Scientist: The target is the ImmA/IrrE family metallo-endopeptidase from Listeria monocytogenes: MEMSEYIQQQIKKLVNIHETRNPFIIAKEKRILVLKEDLGEVYGYYNRVNRIKMIHLNNRFPEERQLFTCAHELCHALIHHDENTPQLSKQTIVSEWKVEKEANYFATQLLIDESHLEHYIDTIDKIISFYGLPEEMKKYL

The starting nanobody, numbered sequentially along its chain, is: QVQLQESGGGLVQPGGSLRLSCAASGTIFFSPHMGWYRQAPGKERELVASIIYGVGTYYAESVEGRFTISRDNVKNTLYLQMNSLKPEDTAMYYCRDNLNLSWGQGTQVTVSS

Computed backbone of the complex, before any changes:
Amino acid sequence: MEMSEYIQQQIKKLVNIHETRNPFIIAKEKRILVLKEDLGEVYGYYNRVNRIKMIHLNNRFPEERQLFTCAHELCHALIHHDENTPQLSKQTIVSEWKVEKEANYFATQLLIDESHLEHYIDTIDKIISFYGLPEEMKKYL
Amino acid sequence: QVQLQESGGGLVQPGGSLRLSCAASGTIFFSPHMGWYRQAPGKERELVASIIYGVGTYYAESVEGRFTISRDNVKNTLYLQMNSLKPEDTAMYYCRDNLNLSWGQGTQVTVSS
Repeated sequence: MEMSEYIQQQIKKLVNIHETRNPFIIAKEKRILVLKEDLGEVYGYYNRVNRIKMIHLNNRFPEERQLFTCAHELCHALIHHDENTPQLSKQTIVSEWKVEKEANYFATQLLIDESHLEHYIDTIDKIISFYGLPEEMKKYL
Repeated sequence: QVQLQESGGGLVQPGGSLRLSCAASGTIFFSPHMGWYRQAPGKERELVASIIYGVGTYYAESVEGRFTISRDNVKNTLYLQMNSLKPEDTAMYYCRDNLNLSWGQGTQVTVSS
């Protein structure tokens, strides 16, 4: 709960500073490299090599999955940068591990801009579909 | 920043057709949610149609069956085909990219006898 309020404040700052909710643009402006490559079954991961922050995305998945994954790994790059973070995959997207829950919450809160209200969308299932979010993100709404 | 430029507006008779275009340029990254809004004089801006990549399309009740939204991801262009135009469709039409928080400058549509 206290961490969720911190994450919301960080998102407000990012959106105000960068004038966008697009994680690819935010990463670029923060000098975080975004690399698209074949990662097998892994959706993506964050790492740092020689002080260069890198987000790795699996180009085998649909673009809306890559968008969510980019937002998830962006949280690791900005908030968890000194921590050892796991690869995101089908198995770890439901992780109860603190850093993964925070990254999932961050990604969901960054990507939801409330435009679904103009479409009279009022159920969690419809909101998930409207934003192209993974089904596992229902619990963060 | 993503920059949006609308075109294709003009003066048309009732029952006529127009096709609006919105060209996106600048730093272009995948944006799954785009739409068309309109604002008539003295009225609030309202959503007309939107397209969500991989999900589908939405239309305001007042235009459903008459308007068709589409997009060309190669040209980075959003379209609004407007058929069976009515005087109440008269407005400034704006393109919106929700993820990038971007608006176009608008294109005027006037439906008059």

Colleague: Every structure and binding effect discussed here is computed rather than measured.

Scientist: What does L101M do in the binder's CDR3 loop?

Colleague: It makes the modelled interaction stronger. Leu101 rests against target Thr20 and Arg21, whereas methionine lies against Val15, Glu19 and Thr20. Its longer, more flexible side chain probably reaches that helix end more easily. This mutant becomes the parent sequence, the base for further swaps.

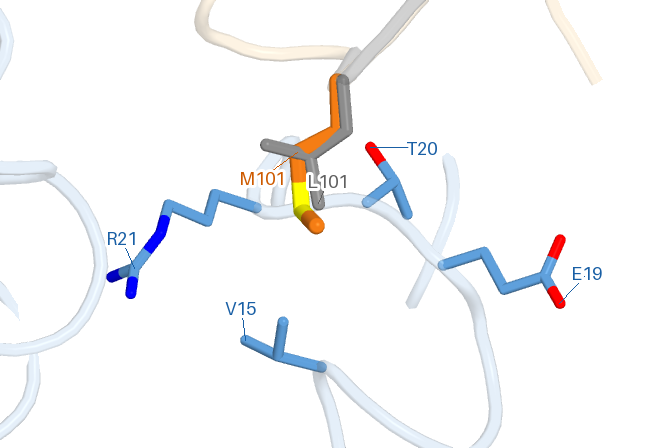
L101M is shown with target Val15, Glu19, Thr20 and Arg21, with the old side chain gray, the new one orange and target residues blue. Only one of the repeated predictions is pictured each time, with dashes for its possible hydrogen bonds; the text follows the consensus of the predictions, so the two can differ.

Scientist: What about S50T+L99T+M101S?

Colleague: The modelled interaction gets much weaker, so the parent sequence stays. In the parent, binder Ser50 hydrogen-bonds to target His119. Binder Leu99 nestles against target Arg21, Asn22 and Leu67, while its backbone bonds to Thr20, Arg21 and Asn22. The mutant cannot be placed reliably on the target. Losing two hydrophobic CDR3 side chains is a plausible cause, but no swap is isolated.

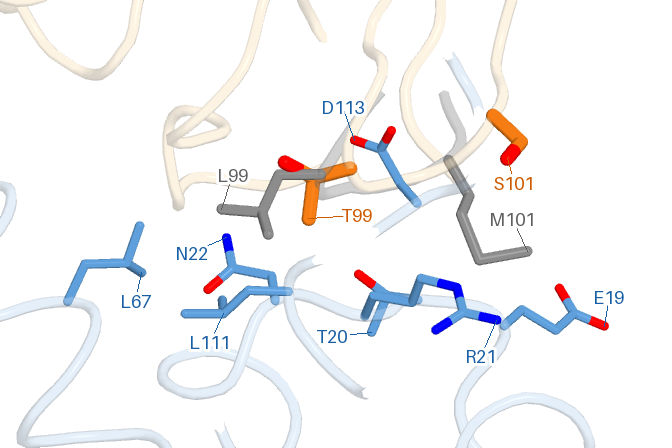
L99T and M101S are shown with target Glu19, Thr20, Arg21, Asn22 and Leu67.

Scientist: How does F30Y+L99Q fare?

Colleague: Its modelled interaction is far weaker, and it is dropped. In the parent, Phe30 in CDR1 touches target Glu63 and Glu64, but the mutant's position is too uncertain to read contacts from. Tyrosine adds a hydroxyl there, while glutamine replaces the leucine beside target Leu67 with a polar amide. This pair alone cannot separate their effects.

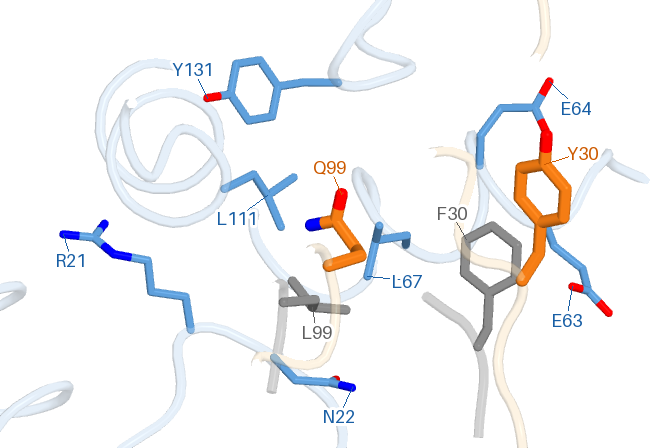
F30Y+L99Q is shown with target Arg21, Asn22, Glu63, Glu64 and Leu67.

Scientist: And P32Q+N100D?

Colleague: That weakens the modelled interaction, so neither swap is kept. Binder Pro32 touches target Leu67, and glutamine adds Glu64. Binder Asn100 hydrogen-bonds to target Asn22, whereas aspartate bonds to Thr20 and leans on Ile25. Elsewhere, binder Tyr58 gains packing, but Tyr53 and Met101 lose theirs with target Glu64 and Glu19, respectively. The cost may come from giving up proline's rigidity or the Asn22 bond.

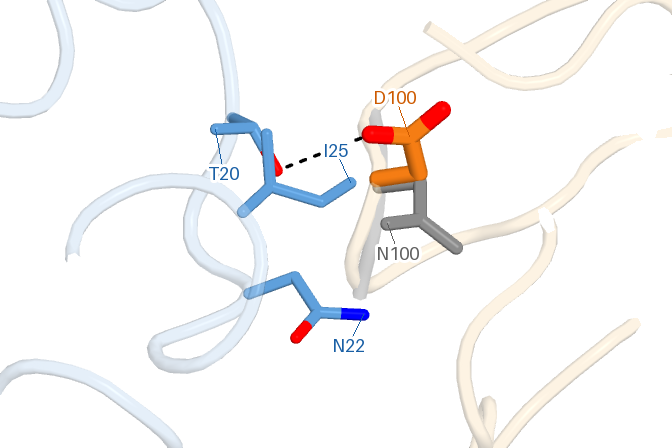
N100D is shown with target Thr20, Asn22 and Ile25.

Scientist: What happens with Y53I+L99V?

Colleague: The modelled interaction weakens sharply, and the parent sequence stands. No dependable bound arrangement emerges. Tyr53 in CDR2 offers target Glu64 a hydrogen bond that an isoleucine side chain cannot make, and valine at binder position 99 has less reach toward target Leu67. Either loss could matter.

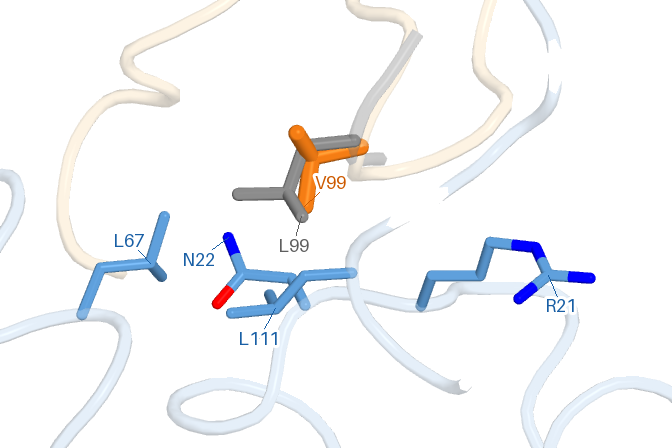
L99V is shown with target Arg21, Asn22, Leu67 and Leu111.

Scientist: What does F30Y do alone?

Colleague: The modelled interaction is essentially unchanged, so the parent keeps Phe30. Tyrosine preserves the ring's contacts with target Glu63 and Glu64 and also touches Leu67. That tolerance points to L99Q as the likely problem in F30Y+L99Q.

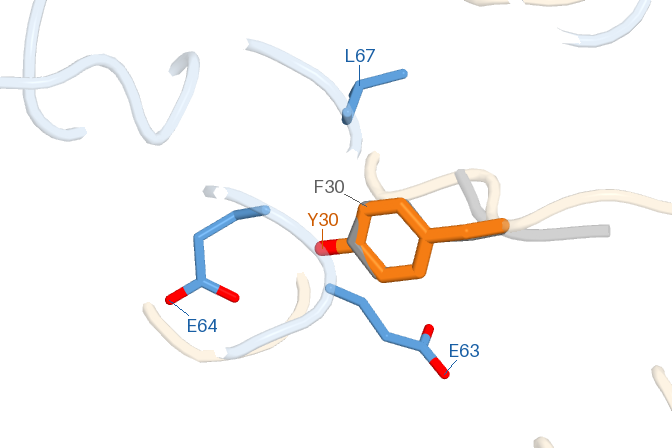
F30Y is shown with target Glu63, Glu64 and Leu67.

Scientist: How about H33F+L99T?

Colleague: This mutant has a much weaker modelled interaction and is set aside. In the parent, His33 in CDR1 hydrogen-bonds to target Ser115 and lies against Phe130. Phenylalanine cannot make that bond, and threonine makes binder position 99 smaller and more polar. The mutant has no trustworthy placement, as with every change to Leu99 so far, which casts suspicion on L99T without clearing H33F.

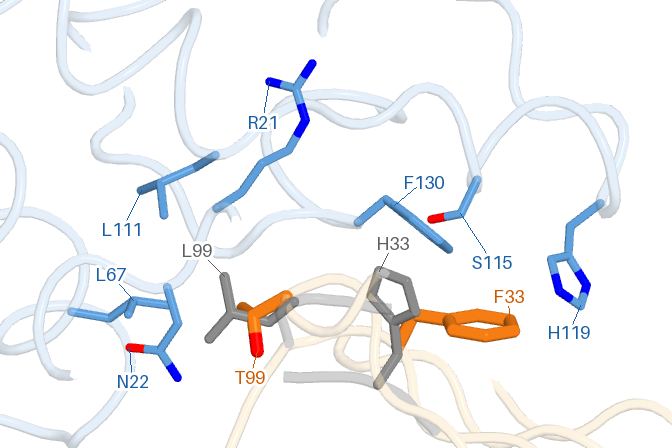
H33F+L99T is shown with target Arg21, Asn22, Leu67, Ser115 and Phe130.

Scientist: What comes of T27D+H33L+Y53R?

Colleague: The modelled interaction gets much stronger, and all three swaps enter the parent sequence. Binder Thr27 only grazes target Lys28, while aspartate forms a salt bridge with it. Binder Leu33 gives up histidine's bond to target Ser115 but stays against Phe130, a suitable hydrophobic partner. Binder Arg53 trades tyrosine's contacts with target Glu64 for a salt bridge to Glu63. Pairing opposite charges at separate sites plausibly helps, though no single swap can take the credit.

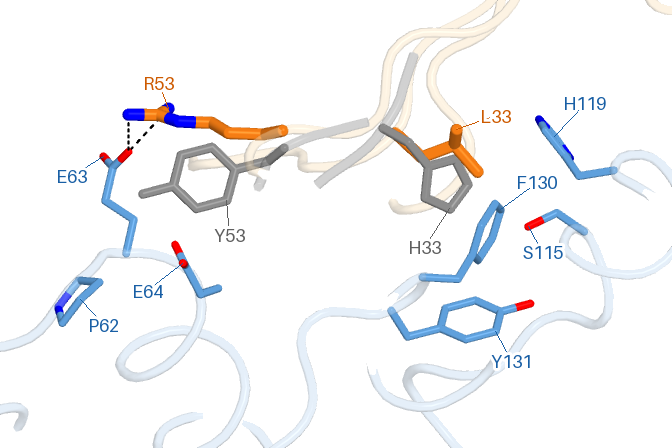
H33L and Y53R are shown with target Glu63, Glu64, Ser115 and Phe130.

Scientist: And F30Y+G56I on that parent?

Colleague: The pair strengthens the modelled interaction and is carried forward. Binder Tyr30 touches target Glu63, Glu64 and Leu67, as Phe30 does in this background, and gains a backbone hydrogen bond to Asn22. Binder Arg53 moves its salt bridge from target Glu63 to Glu64, bonds to the backbone of Ser129 and meets Gly132. Neither glycine nor isoleucine at binder position 56 makes lasting contact with the target. Since F30Y alone is neutral in the earlier parent, Ile56 may act by reshaping CDR2, but that is an inference.

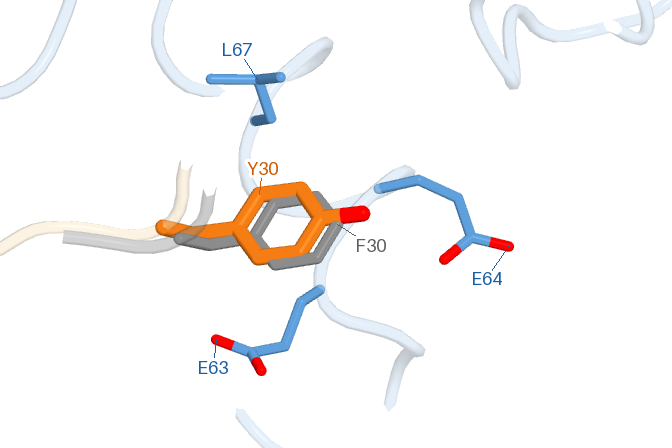
F30Y is shown with target Glu63, Glu64 and Leu67.

Scientist: What is the effect of Y58S+N98D?

Colleague: A far weaker modelled interaction, so both swaps are discarded. Binder Tyr58 lies across target His119 and Tyr120, while serine scarcely reaches His119. Binder Asn98 only brushes target Asp113 and Ser115, and aspartate puts a negative charge near that of Asp113. Binder Asp27 also loses its packing against target Lys28. Lost aromatic contact and charge repulsion could both contribute.

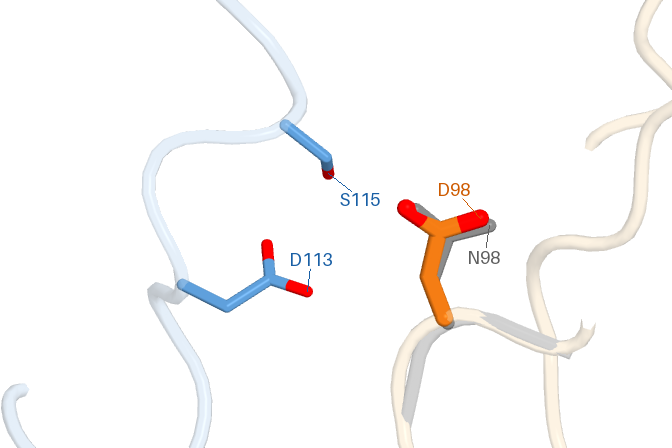
N98D is shown with target Asp113 and Ser115.

Scientist: How does L99F compare with the parent?

Colleague: The modelled interaction becomes much weaker, and Leu99 stays. Phenylalanine retains leucine's neighbours and adds target Pro23 and Leu111, while binder Asn100 gains a bond to target Thr20. However, the backbone at position 99 loses its hydrogen bonds to target Thr20 and Asn22, keeping the one to Arg21. The bulky ring seems to push the loop out of alignment, at a cost the extra packing does not repay.

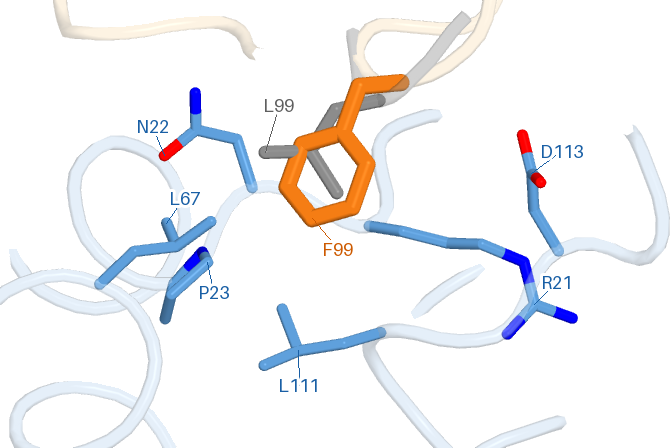
L99F is shown with target Arg21, Asn22, Pro23, Leu67 and Leu111.

Scientist: And Y58F?

Colleague: The modelled interaction holds about level, and the parent retains Tyr58. Phenylalanine covers target His119 and Tyr120 just as tyrosine does, suggesting that the ring does the work and the hydroxyl is dispensable.

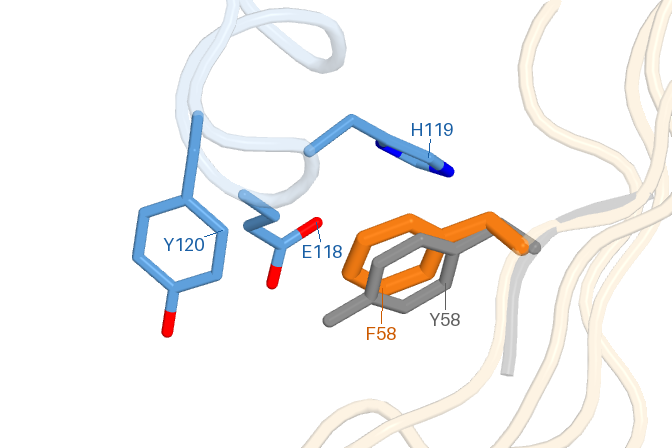
Y58F is shown with target Glu118, His119 and Tyr120.

Scientist: What about Y58T+N98S+L99F?

Colleague: Together they greatly weaken the modelled interaction, so none is adopted. Binder Thr58 hydrogen-bonds to target His119 but lacks the ring's contact with Tyr120. Binder Ser98, like asparagine, hardly engages target Asp113. Binder Phe99 again loses the backbone bonds to target Thr20 and Asn22, and binder Tyr30 slips off target Glu64. L99F is damaging enough alone that this says little about the other swaps.

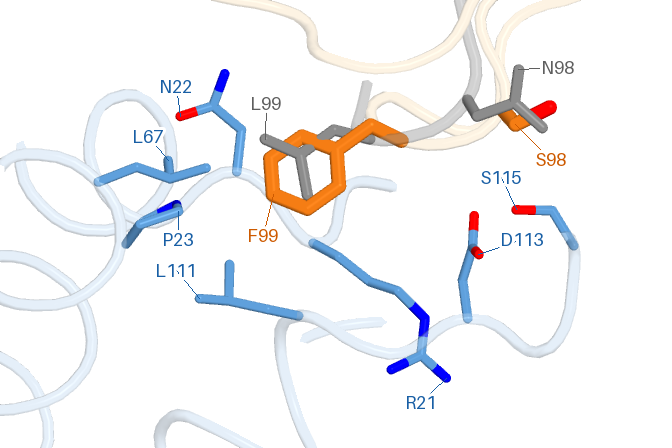
N98S and L99F are shown with target Arg21, Asn22, Leu67, Leu111 and Asp113.

Scientist: How does I52L+L99I+N100Q turn out?

Colleague: The modelled interaction is much weaker, leaving the parent sequence as it is. Binder Leu52 keeps isoleucine's contact with target Phe130, and binder Ile99 keeps leucine's packing and backbone bonds. Binder Gln100 exchanges the bond to target Asn22 for one to Thr20 and touches Ile25, as Asp100 does. Binder Asp27 and Ser50 lose packing with target Ile25 and His119, respectively. These modest shifts do not fully explain so large a drop.

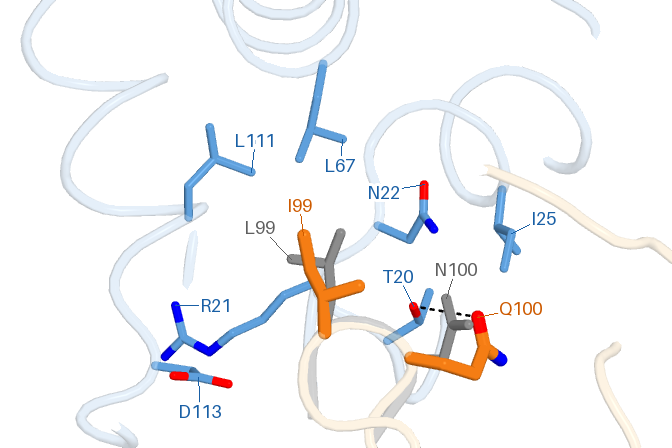
L99I and N100Q are shown with target Thr20, Arg21, Asn22, Ile25 and Leu67.

Scientist: What does L99I do by itself?

Colleague: It leaves the modelled interaction about the same, so Leu99 remains. Isoleucine, equally large and similarly hydrophobic, preserves the backbone bonds and the fit against target Arg21, Asn22 and Leu67. The preceding mutant's loss therefore probably comes from I52L, N100Q or the combination.

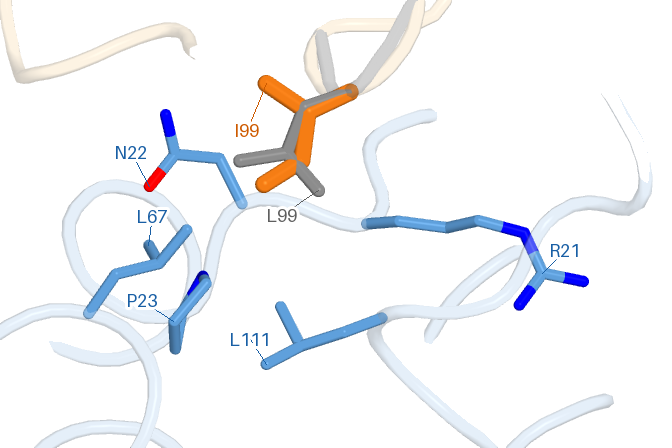
L99I is shown with target Arg21, Asn22, Pro23, Leu67 and Leu111.

Scientist: And L99E?

Colleague: The modelled interaction gets far weaker, and the swap is rejected. The mutant has no reliable placement, so its contacts are unknown. In leucine's spot, glutamate would probably bury a charge beside hydrophobic target Leu67, and nearby Arg21 apparently cannot compensate.

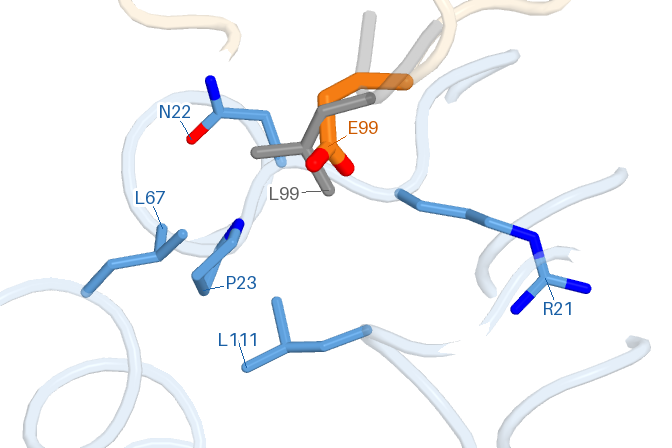
L99E is laid onto the parent's pose, with target Arg21, Asn22, Pro23, Leu67 and Leu111.

Scientist: Which design is best overall?

Colleague: The one carrying T27D+F30Y+H33L+Y53R+G56I+L101M, whose modelled interaction is far stronger than the starting nanobody's and whose interface is confidently predicted: QVQLQESGGGLVQPGGSLRLSCAASGDIFYSPLMGWYRQAPGKERELVASIIRGVITYYAESVEGRFTISRDNVKNTLYLQMNSLKPEDTAMYYCRDNLNMSWGQGTQVTVSS

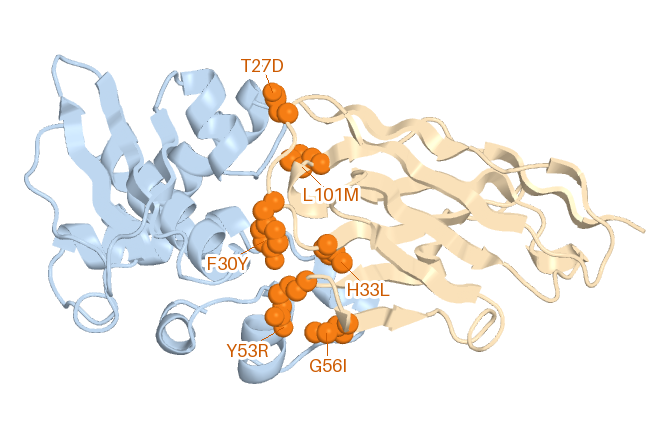
The final complex is shown with the target pale blue, the binder pale orange and side chains that differ from the start as orange spheres.

Scientist: What does this target want from a binder?

Colleague: The predictions favor leucine or isoleucine at binder position 99, with its backbone bonded along target Thr20 to Asn22. Beside it they favor Met101 and, less certainly, Asn100. They suit an aromatic ring at binder position 30, against target Glu63, Glu64 and Leu67, and another at 58, against His119 and Tyr120. Phenylalanine or tyrosine serves at either.

As a group, they favor binder Asp27 facing target Lys28, Leu33 against target Phe130, and Arg53 facing the target's Glu63 and Glu64, with a further predicted gain from Tyr30 and Ile56 together. Binder Tyr37, Leu47 and Ser50 cover target Glu118 and His119, and binder Ile52 meets Phe130, though none is varied alone.

The predictions argue most clearly against a bulky ring or a negative charge at binder position 99. On evidence from combined swaps only, they also discourage smaller or polar residues there, removing the ring at 58, losing the bond from 100 to target Asn22, and placing an acid at 98 beside target Asp113.